Nanobody substitutions against a bacterial PadR family transcriptional regulator

The nanobody covers a mostly helical surface of its target, a bacterial PadR family transcriptional regulator. Leucines and aromatic rings share this surface with acidic and basic side chains, and all three of the binder's CDR loops reach it.

Target sequence: MARRLEDLRGSLDLVILKTLSLAPTHGWGIGQRIRQMSSGVLEVNQGSLYPALQRLEKQGLIRSDWGTTDNNRRARYYRLTPSGRRALGDEIDSWERFAEGLGAVLRST

Starting nanobody: QLQLVESGGGLVQAGGSMRLSCAASRRIVLRTIGWHRQAPGKQRELVAKIRFDDTYYADSVKGRFTISRDNTKNTVYLQMNSLKVEDTAVYYCAATGPFGIIRQWGQGTQVTVSS

Backbone model:
Amino acid sequence: MARRLEDLRGSLDLVILKTLSLAPTHGWGIGQRIRQMSSGVLEVNQGSLYPALQRLEKQGLIRSDWGTTDNNRRARYYRLTPSGRRALGDEIDSWERFAEGLGAVLRST
Amino acid sequence: QLQLVESGGGLVQAGGSMRLSCAASRRIVLRTIGWHRQAPGKQRELVAKIRFDDTYYADSVKGRFTISRDNTKNTVYLQMNSLKVEDTAVYYCAATGPFGIIRQWGQGTQVTVSS
């Protein structure tokens, strides 16, 4: 069962930033990439994706430009800024520490 | 490890103003940061919180308190105006982590409002 990212407060912003750290991506491609990277476990509601992109850009964490797709059509491409890359790094460390702690609890006998 | 340090508390007369600061040791731009307060003999309560440009205020402080942040200084502020004696409490800064769970608390700063 796919889990919607908007139900996991703050997780959508983090996953968007991670996706863009790997390569600049147009808007609808971000949702597809998240589903693919999570092997179908995570899904992004379209109504949540674009508001998240707008707030991340307003904060200077991502930037958008017009570009051309492989089909020679115009699309708005998003990319991570240097500020966004730094914020992503700090937040990944926080999540990794949490996951390690949760795993330790779950393995306790 | 993210650490939070509150400052700006003290003694103020009723009707006065005071600004609290919460300095973070790491970037907090992706976090929800909240101010909580605990009066003597009472449970700790949420006063205000901020994430990006989205703010929330408890009904008891709406119109009098304003939360804001400066991401370049990794600092969150609580501007408190029209202070009342019932605002007397220790004020704590808190940051959420994974799943929106509060993962860090500051040590608190005392605010005392005299009549």

Every structure here is predicted, and every change in binding is a computational model's judgment of that structure, not a measurement. Residues are numbered sequentially along each chain, without an antibody numbering scheme. Each trial makes a substitution in the template, the best design so far, and is compared with it.

Trial 1. Leu30Val shortens a CDR1 side chain that rests against target Leu17, Ala87 and Glu91. The variant is expected to be a much weaker binder. It has no reliable predicted pose, so its contacts are unknown, but valine may be too short to fill the space that leucine occupies.

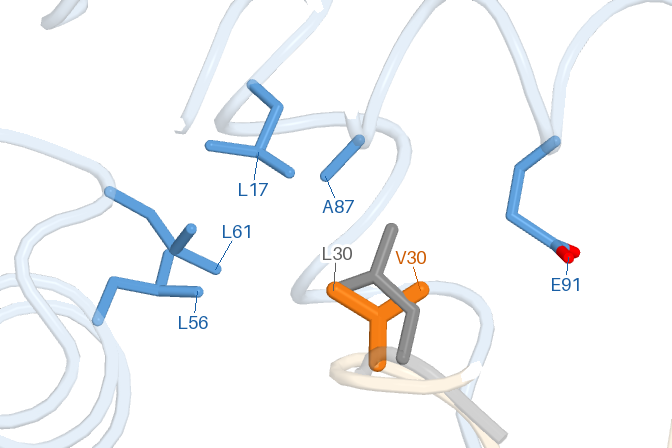
Leu30Val near target Leu17, Ala87 and Glu91, with the old side chain in gray, the new one in orange and target residues in blue. Only one of the repeated predictions is pictured each time, with dashes for its possible hydrogen bonds; the discussion ignores those that don't recur across predictions.

Trial 2. Arg27Glu reverses a charge in CDR1, where the arginine lies against target Arg86, a like charge, and forms a salt bridge with target Asp90. Predicted affinity decreases. The variant cannot be placed with confidence; a plausible reading is that repulsion from the aspartate outweighs any attraction to the target's arginine.

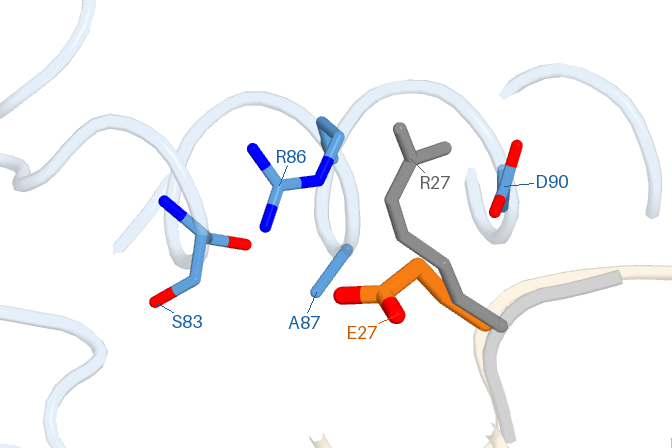
Arg27Glu beside target Ser83, Arg86, Ala87 and Asp90.

Trial 3. Arg31Ser replaces a CDR1 arginine that makes a salt bridge with target Glu91 and a hydrogen bond to target Ser94. The substitution is expected to hurt. The resulting pose is uncertain, though serine lacks the charge and probably the reach to keep either partner.

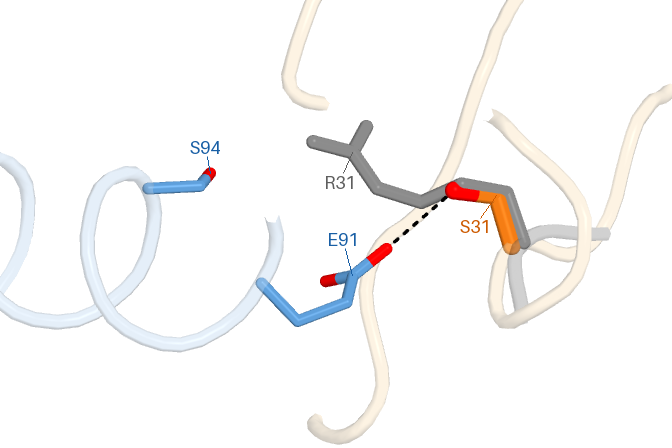
Arg31Ser with target Glu91 and Ser94.

Trial 4. Val29Tyr puts an aromatic ring in CDR1 where valine touches Leu61, in a loop of the target. This variant scores far below the template. No dependable complex emerges, so it is only an inference that the site is too tight for tyrosine.

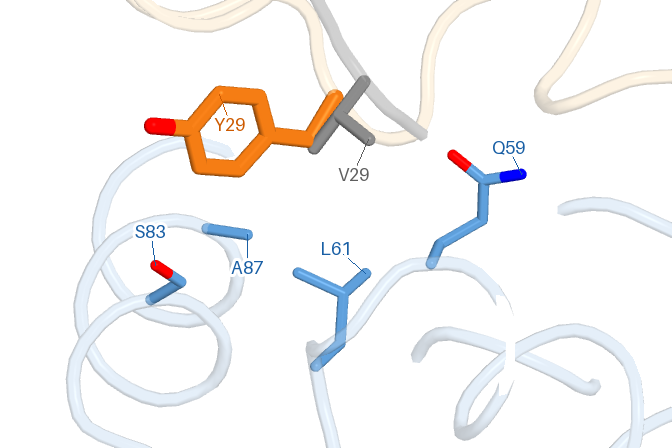
Val29Tyr among target Gln59, Leu61, Ser83 and Ala87.

Trial 5. Arg27Lys changes the basic CDR1 side chain that lies along target Arg86 and pairs with target Asp90. The variant is expected to be a weaker binder, and its placement is unresolved. Positive charge alone seems insufficient: arginine's flat guanidinium group may offer packing and hydrogen bond geometry that lysine's amine cannot.

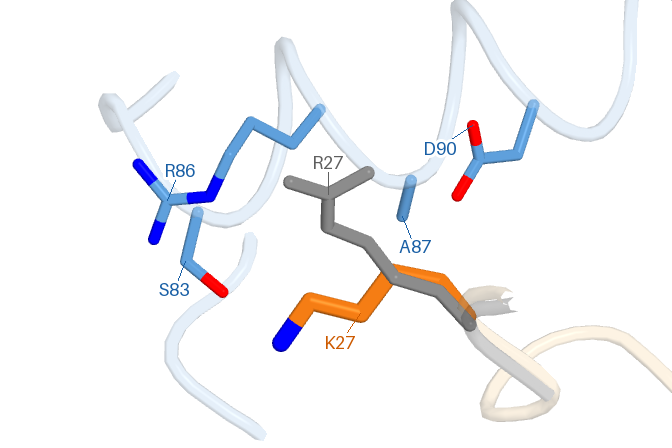
Arg27Lys next to target Arg86, Ala87 and Asp90.

Trial 6. Asp53Ile exchanges a CDR2 aspartate, salt-bridged to target Lys58, for a branched hydrocarbon. Predicted affinity decreases sharply. There is no trustworthy pose to inspect, but isoleucine cannot form a salt bridge, which likely accounts for part of the cost.

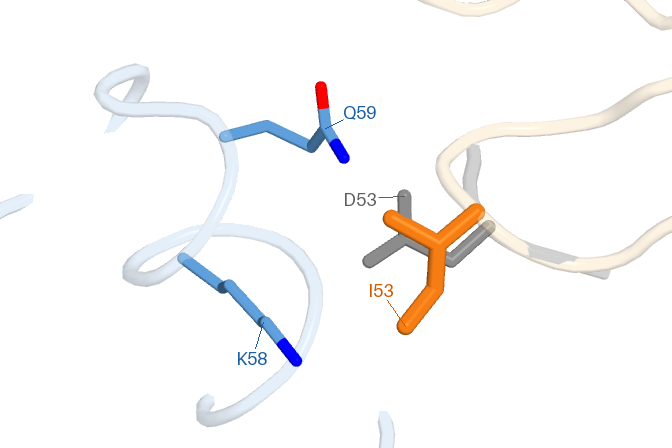
Asp53Ile with target Lys58 and Gln59.

Trial 7. Leu30Ile moves the branch point of the CDR1 side chain that contacts target Leu17, Ala87 and Glu91. The variant scores below the template, with no well-defined pose. Since the two residues are the same size and valine also scores lower, the site appears to prefer leucine's shape to branching next to the backbone.

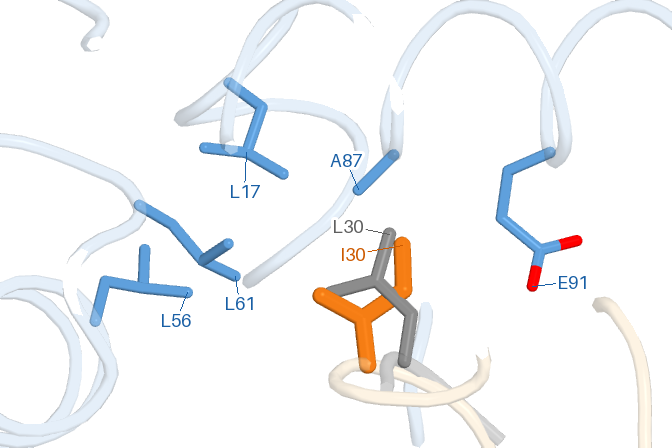
Leu30Ile among target Leu17, Leu56, Leu61, Ala87 and Glu91.

Trial 8. Arg31Asn puts a neutral amide in place of the CDR1 arginine that engages target Glu91 and Ser94. The variant is expected to be a stronger binder and becomes the template. Asn31 hydrogen bonds to target Glu91, and the pose shifts. Binder Arg26 now lies against target Asp90 and takes over both the salt bridge to Glu91 and the hydrogen bond to Ser94. In CDR3, Pro98 and Phe99 leave target Phe98, and Phe99 also leaves target Leu8. Asparagine may make room for Arg26 while keeping a polar contact that serine is too short to make.

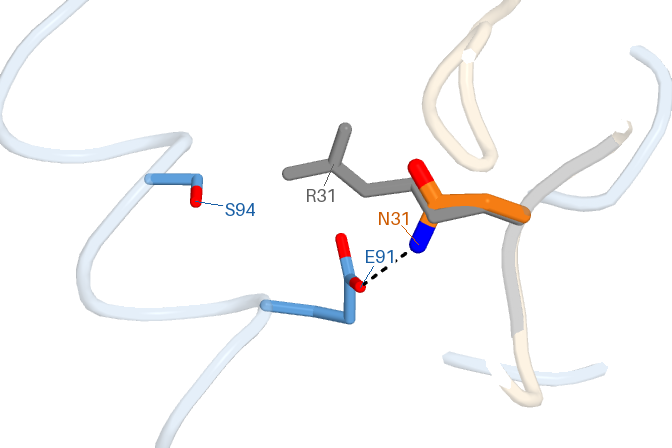
Arg31Asn with target Glu91 and Ser94.

Trial 9. Ile101Thr places a smaller, more polar residue in CDR3, where isoleucine leans on target Phe98. The substitution is expected to hurt. Threonine only grazes the ring, suggesting that the nonpolar contact is worth keeping.

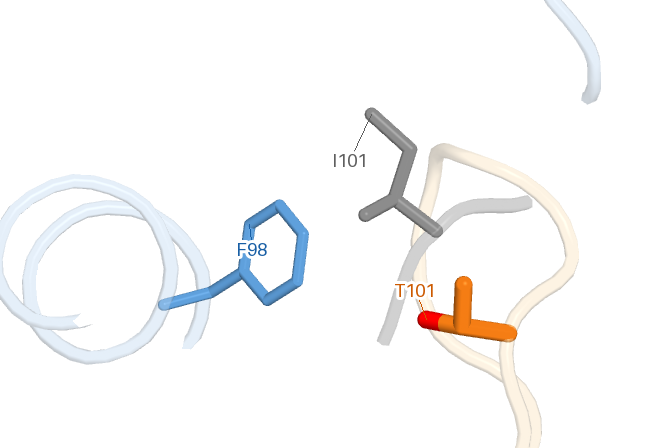
Ile101Thr beside target Phe98.

Trial 10. Phe99Trp enlarges the CDR3 ring that sits against target Ser11, Leu14 and Trp95. Predicted affinity decreases. Tryptophan keeps target Ser11 and Trp95 but loses Leu14, perhaps because the broader indole cannot settle as deeply as a phenyl ring.

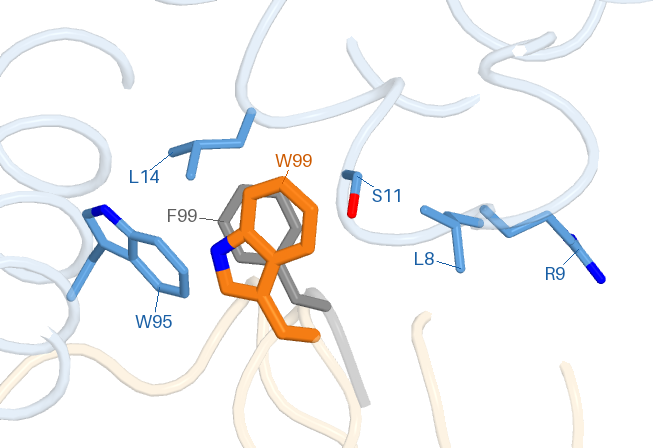
Phe99Trp near target Ser11, Leu14 and Trp95.

Trial 11. Asp53Tyr substitutes an aromatic residue for the CDR2 partner of target Lys58. The result scores below the template. Tyrosine lies against the lysine, but the salt bridge is gone. Together with the isoleucine result, this suggests that nonpolar contact does not replace charge pairing here.

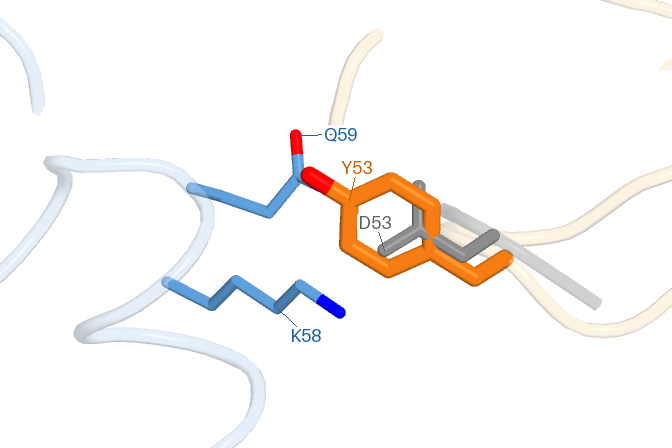
Asp53Tyr with target Lys58 and Gln59.

Trial 12. Pro98Asn alters a CDR3 proline that touches target Gly10, Leu14 and Glu91 and shares a backbone hydrogen bond with target Ser11. A weaker binder is expected. Asparagine keeps target Gly10 and hydrogen bonds to Glu91, but loses Leu14 and the backbone bond. Binder Asp53 gains a hydrogen bond to target Gln59, while binder Phe99 and Ile102 part from target Leu14 and Phe98, respectively. Proline's rigidity may be what positions its neighbors in the loop.

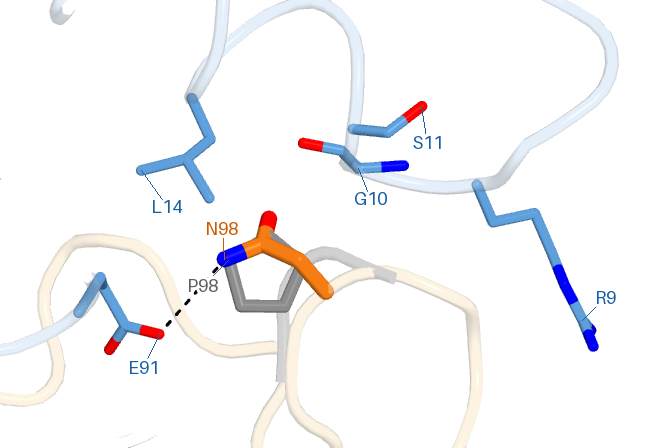
Pro98Asn among target Gly10, Ser11, Leu14 and Glu91.

Trial 13. Pro98Leu puts a larger aliphatic residue at the same position, against target Gly10, Ser11, Leu14 and Glu91. Predicted affinity decreases. Leucine contacts target Ser11, Leu14 and Trp95, without the backbone bond. Binder Phe99 trades target Leu14 for Leu8 and gains a backbone hydrogen bond with target Arg9. These new contacts apparently do not make up for the arrangement that proline supports.

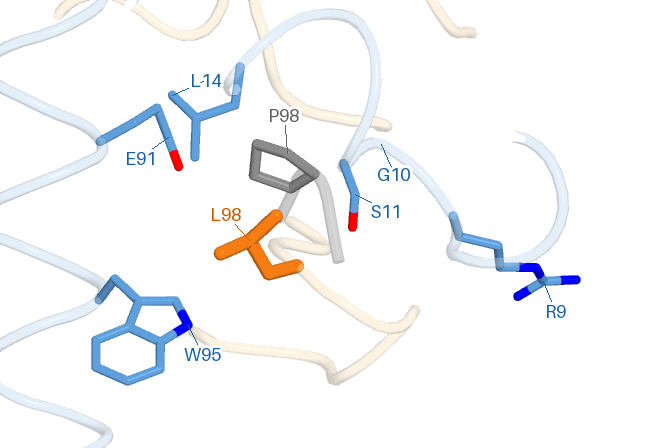
Pro98Leu among target Gly10, Ser11, Leu14, Glu91 and Trp95.

Trial 14. Arg51Tyr replaces a CDR2 arginine that forms a salt bridge with target Asp13 while sitting close to target Arg55. Predicted affinity increases greatly, and the substitution joins Arg31Asn in the template. Tyr51 hydrogen bonds to target Asp13 and rests against Arg9 and Gly10 of the same helix. Nearby, binder Phe52 adds contact with target Leu61, and binder Asp54 with target Arg9. Tyrosine probably helps by keeping a polar link to the aspartate while adding packing and removing a repulsion.

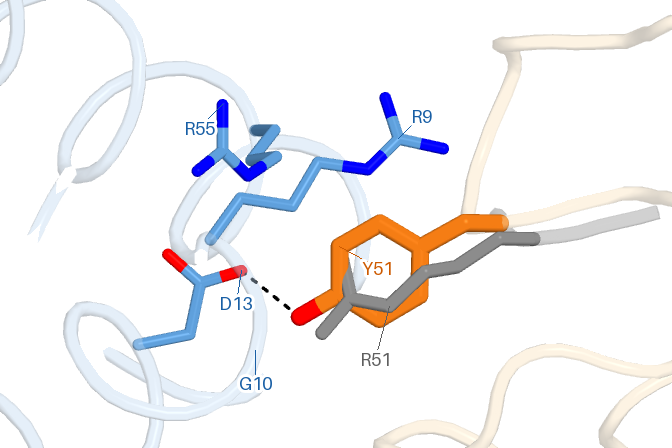
Arg51Tyr with target Arg9, Gly10, Asp13 and Arg55.

Trial 15. Phe99Thr puts a small polar residue in place of the CDR3 ring that meets target Ser11, Leu14 and Trp95. The variant scores below the template. Threonine retains only target Trp95, and binder Ile101 and Ile102 both lose target Phe98. Gains elsewhere include a salt bridge from binder Arg103 to target Glu91, but the loss of hydrophobic packing seems to matter more.

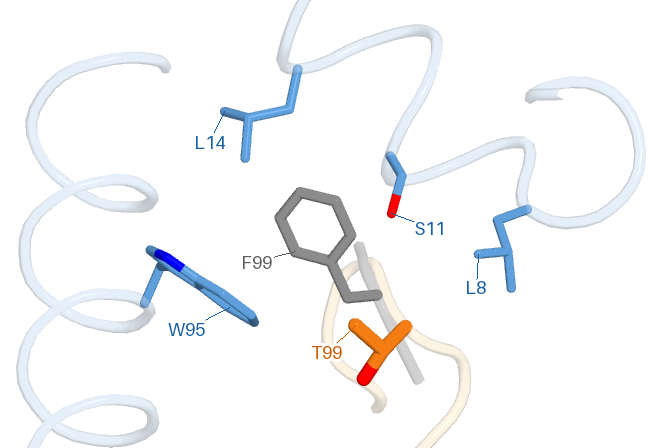
Phe99Thr near target Leu8, Ser11, Leu14 and Trp95.

Trial 16. Pro98Tyr brings an aromatic side chain to the CDR3 position that contacts target Gly10, Ser11, Leu14 and Glu91. It is expected to hurt badly. Tyrosine lies against target Trp95 and Phe98 instead. Binder Phe99 leaves target Ser11 and Leu14 for target Phe98, which binder Ile102 loses, and binder Arg103 reaches target Glu91 and Ser94. The ring likely cannot fit the proline's space and draws the loop away from the target's N-terminal helix.

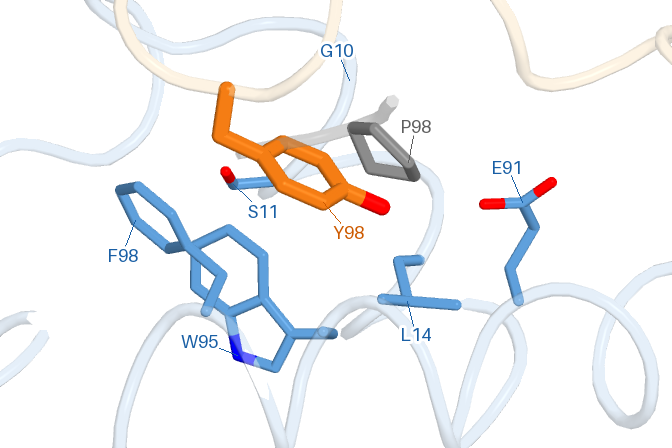
Pro98Tyr, with the old binder laid onto the new pose, near target Gly10, Ser11, Leu14, Trp95 and Phe98.

Trial 17. Asp54Trp swaps in an indole for a CDR2 aspartate that both touches target Arg9 and forms a salt bridge with it. This variant is expected to be a weaker binder. Tryptophan still lies against the arginine, so the missing charge pair is the likely reason.

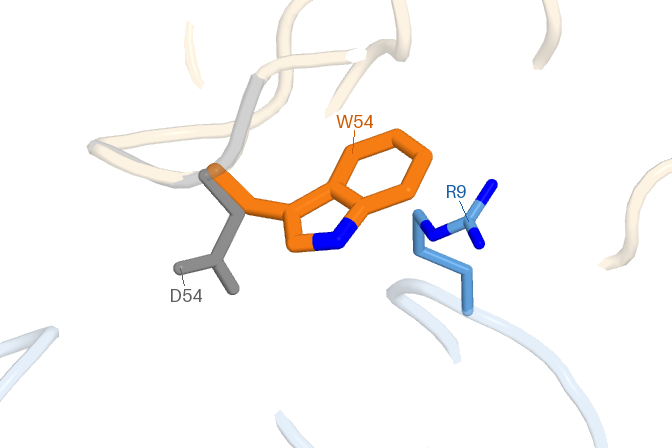
Asp54Trp beside target Arg9.

Trial 18. Arg26Gly removes the CDR1 side chain that rests on target Asp90, pairs with Glu91 and hydrogen bonds to Ser94. The variant scores far below the template. Glycine makes no lasting contact with the target. Binder Phe52 also loses target Leu56, binder Pro98 its backbone bond to target Ser11, and binder Ile102 its contact with target Phe98. Although binder Arg103 picks up target Glu91, losses across all three loops suggest that Arg26 steadies the whole pose.

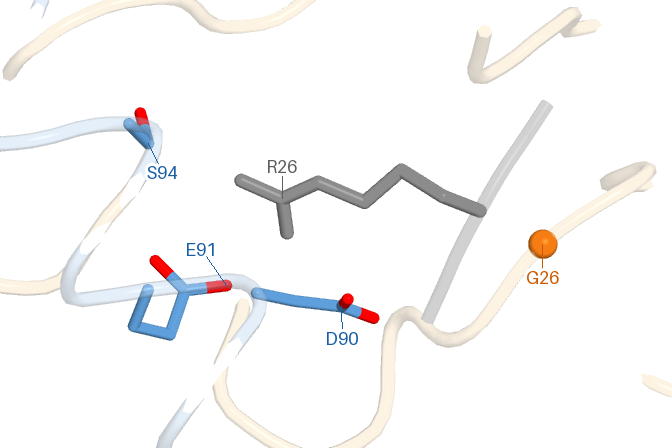
Arg26Gly with target Asp90, Glu91 and Ser94.

The best design overall carries Arg31Asn/Arg51Tyr. It is expected to be a much stronger binder than the starting nanobody, though confidence in its predicted interface is moderate.

Final nanobody: QLQLVESGGGLVQAGGSMRLSCAASRRIVLNTIGWHRQAPGKQRELVAKIYFDDTYYADSVKGRFTISRDNTKNTVYLQMNSLKVEDTAVYYCAATGPFGIIRQWGQGTQVTVSS

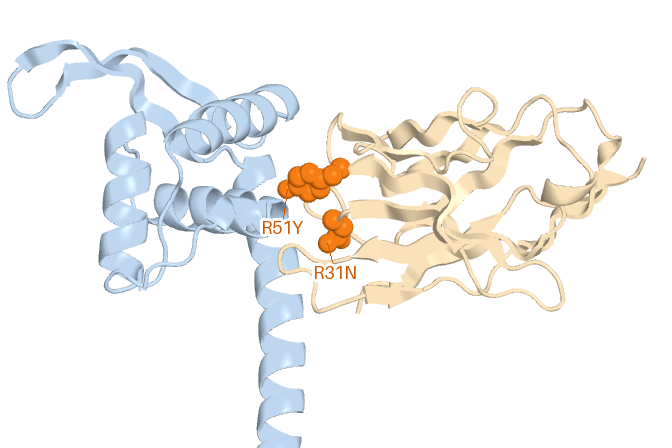
The whole final complex, with the target in pale blue, the binder in pale orange and the Arg31Asn/Arg51Tyr side chains as orange spheres.

In CDR1, the predictions favor arginines at positions 26 and 27 facing the target's acidic Asp90 and Glu91, with an asparagine at 31 that supplies a hydrogen bond and seems to leave room for Arg26. The nonpolar contacts appear sensitive to shape, with valine preferred at binder position 29 against target Leu61, and leucine at 30 against target Leu17 and Ala87.

In CDR2, they favor tyrosine at 51, which can bond to target Asp13 without bringing a positive charge near target Arg55, and aspartates at 53 and 54 to pair with target Lys58 and Arg9. Binder Phe52 covers target Leu56 and Leu61, though no trial tests it. In CDR3, they favor proline at 98 and phenylalanine at 99 against target Leu14, and a hydrophobic residue such as isoleucine at 101 against target Phe98.

The predictions argue against trading the CDR2 aspartates for hydrophobic bulk, removing the Arg26 side chain, or replacing Arg27 with glutamate or even lysine. They also disfavor a large ring at binder position 29, beta-branching at 30, serine at 31, and substitutions that enlarge or loosen the close-fitting nonpolar residues of CDR3.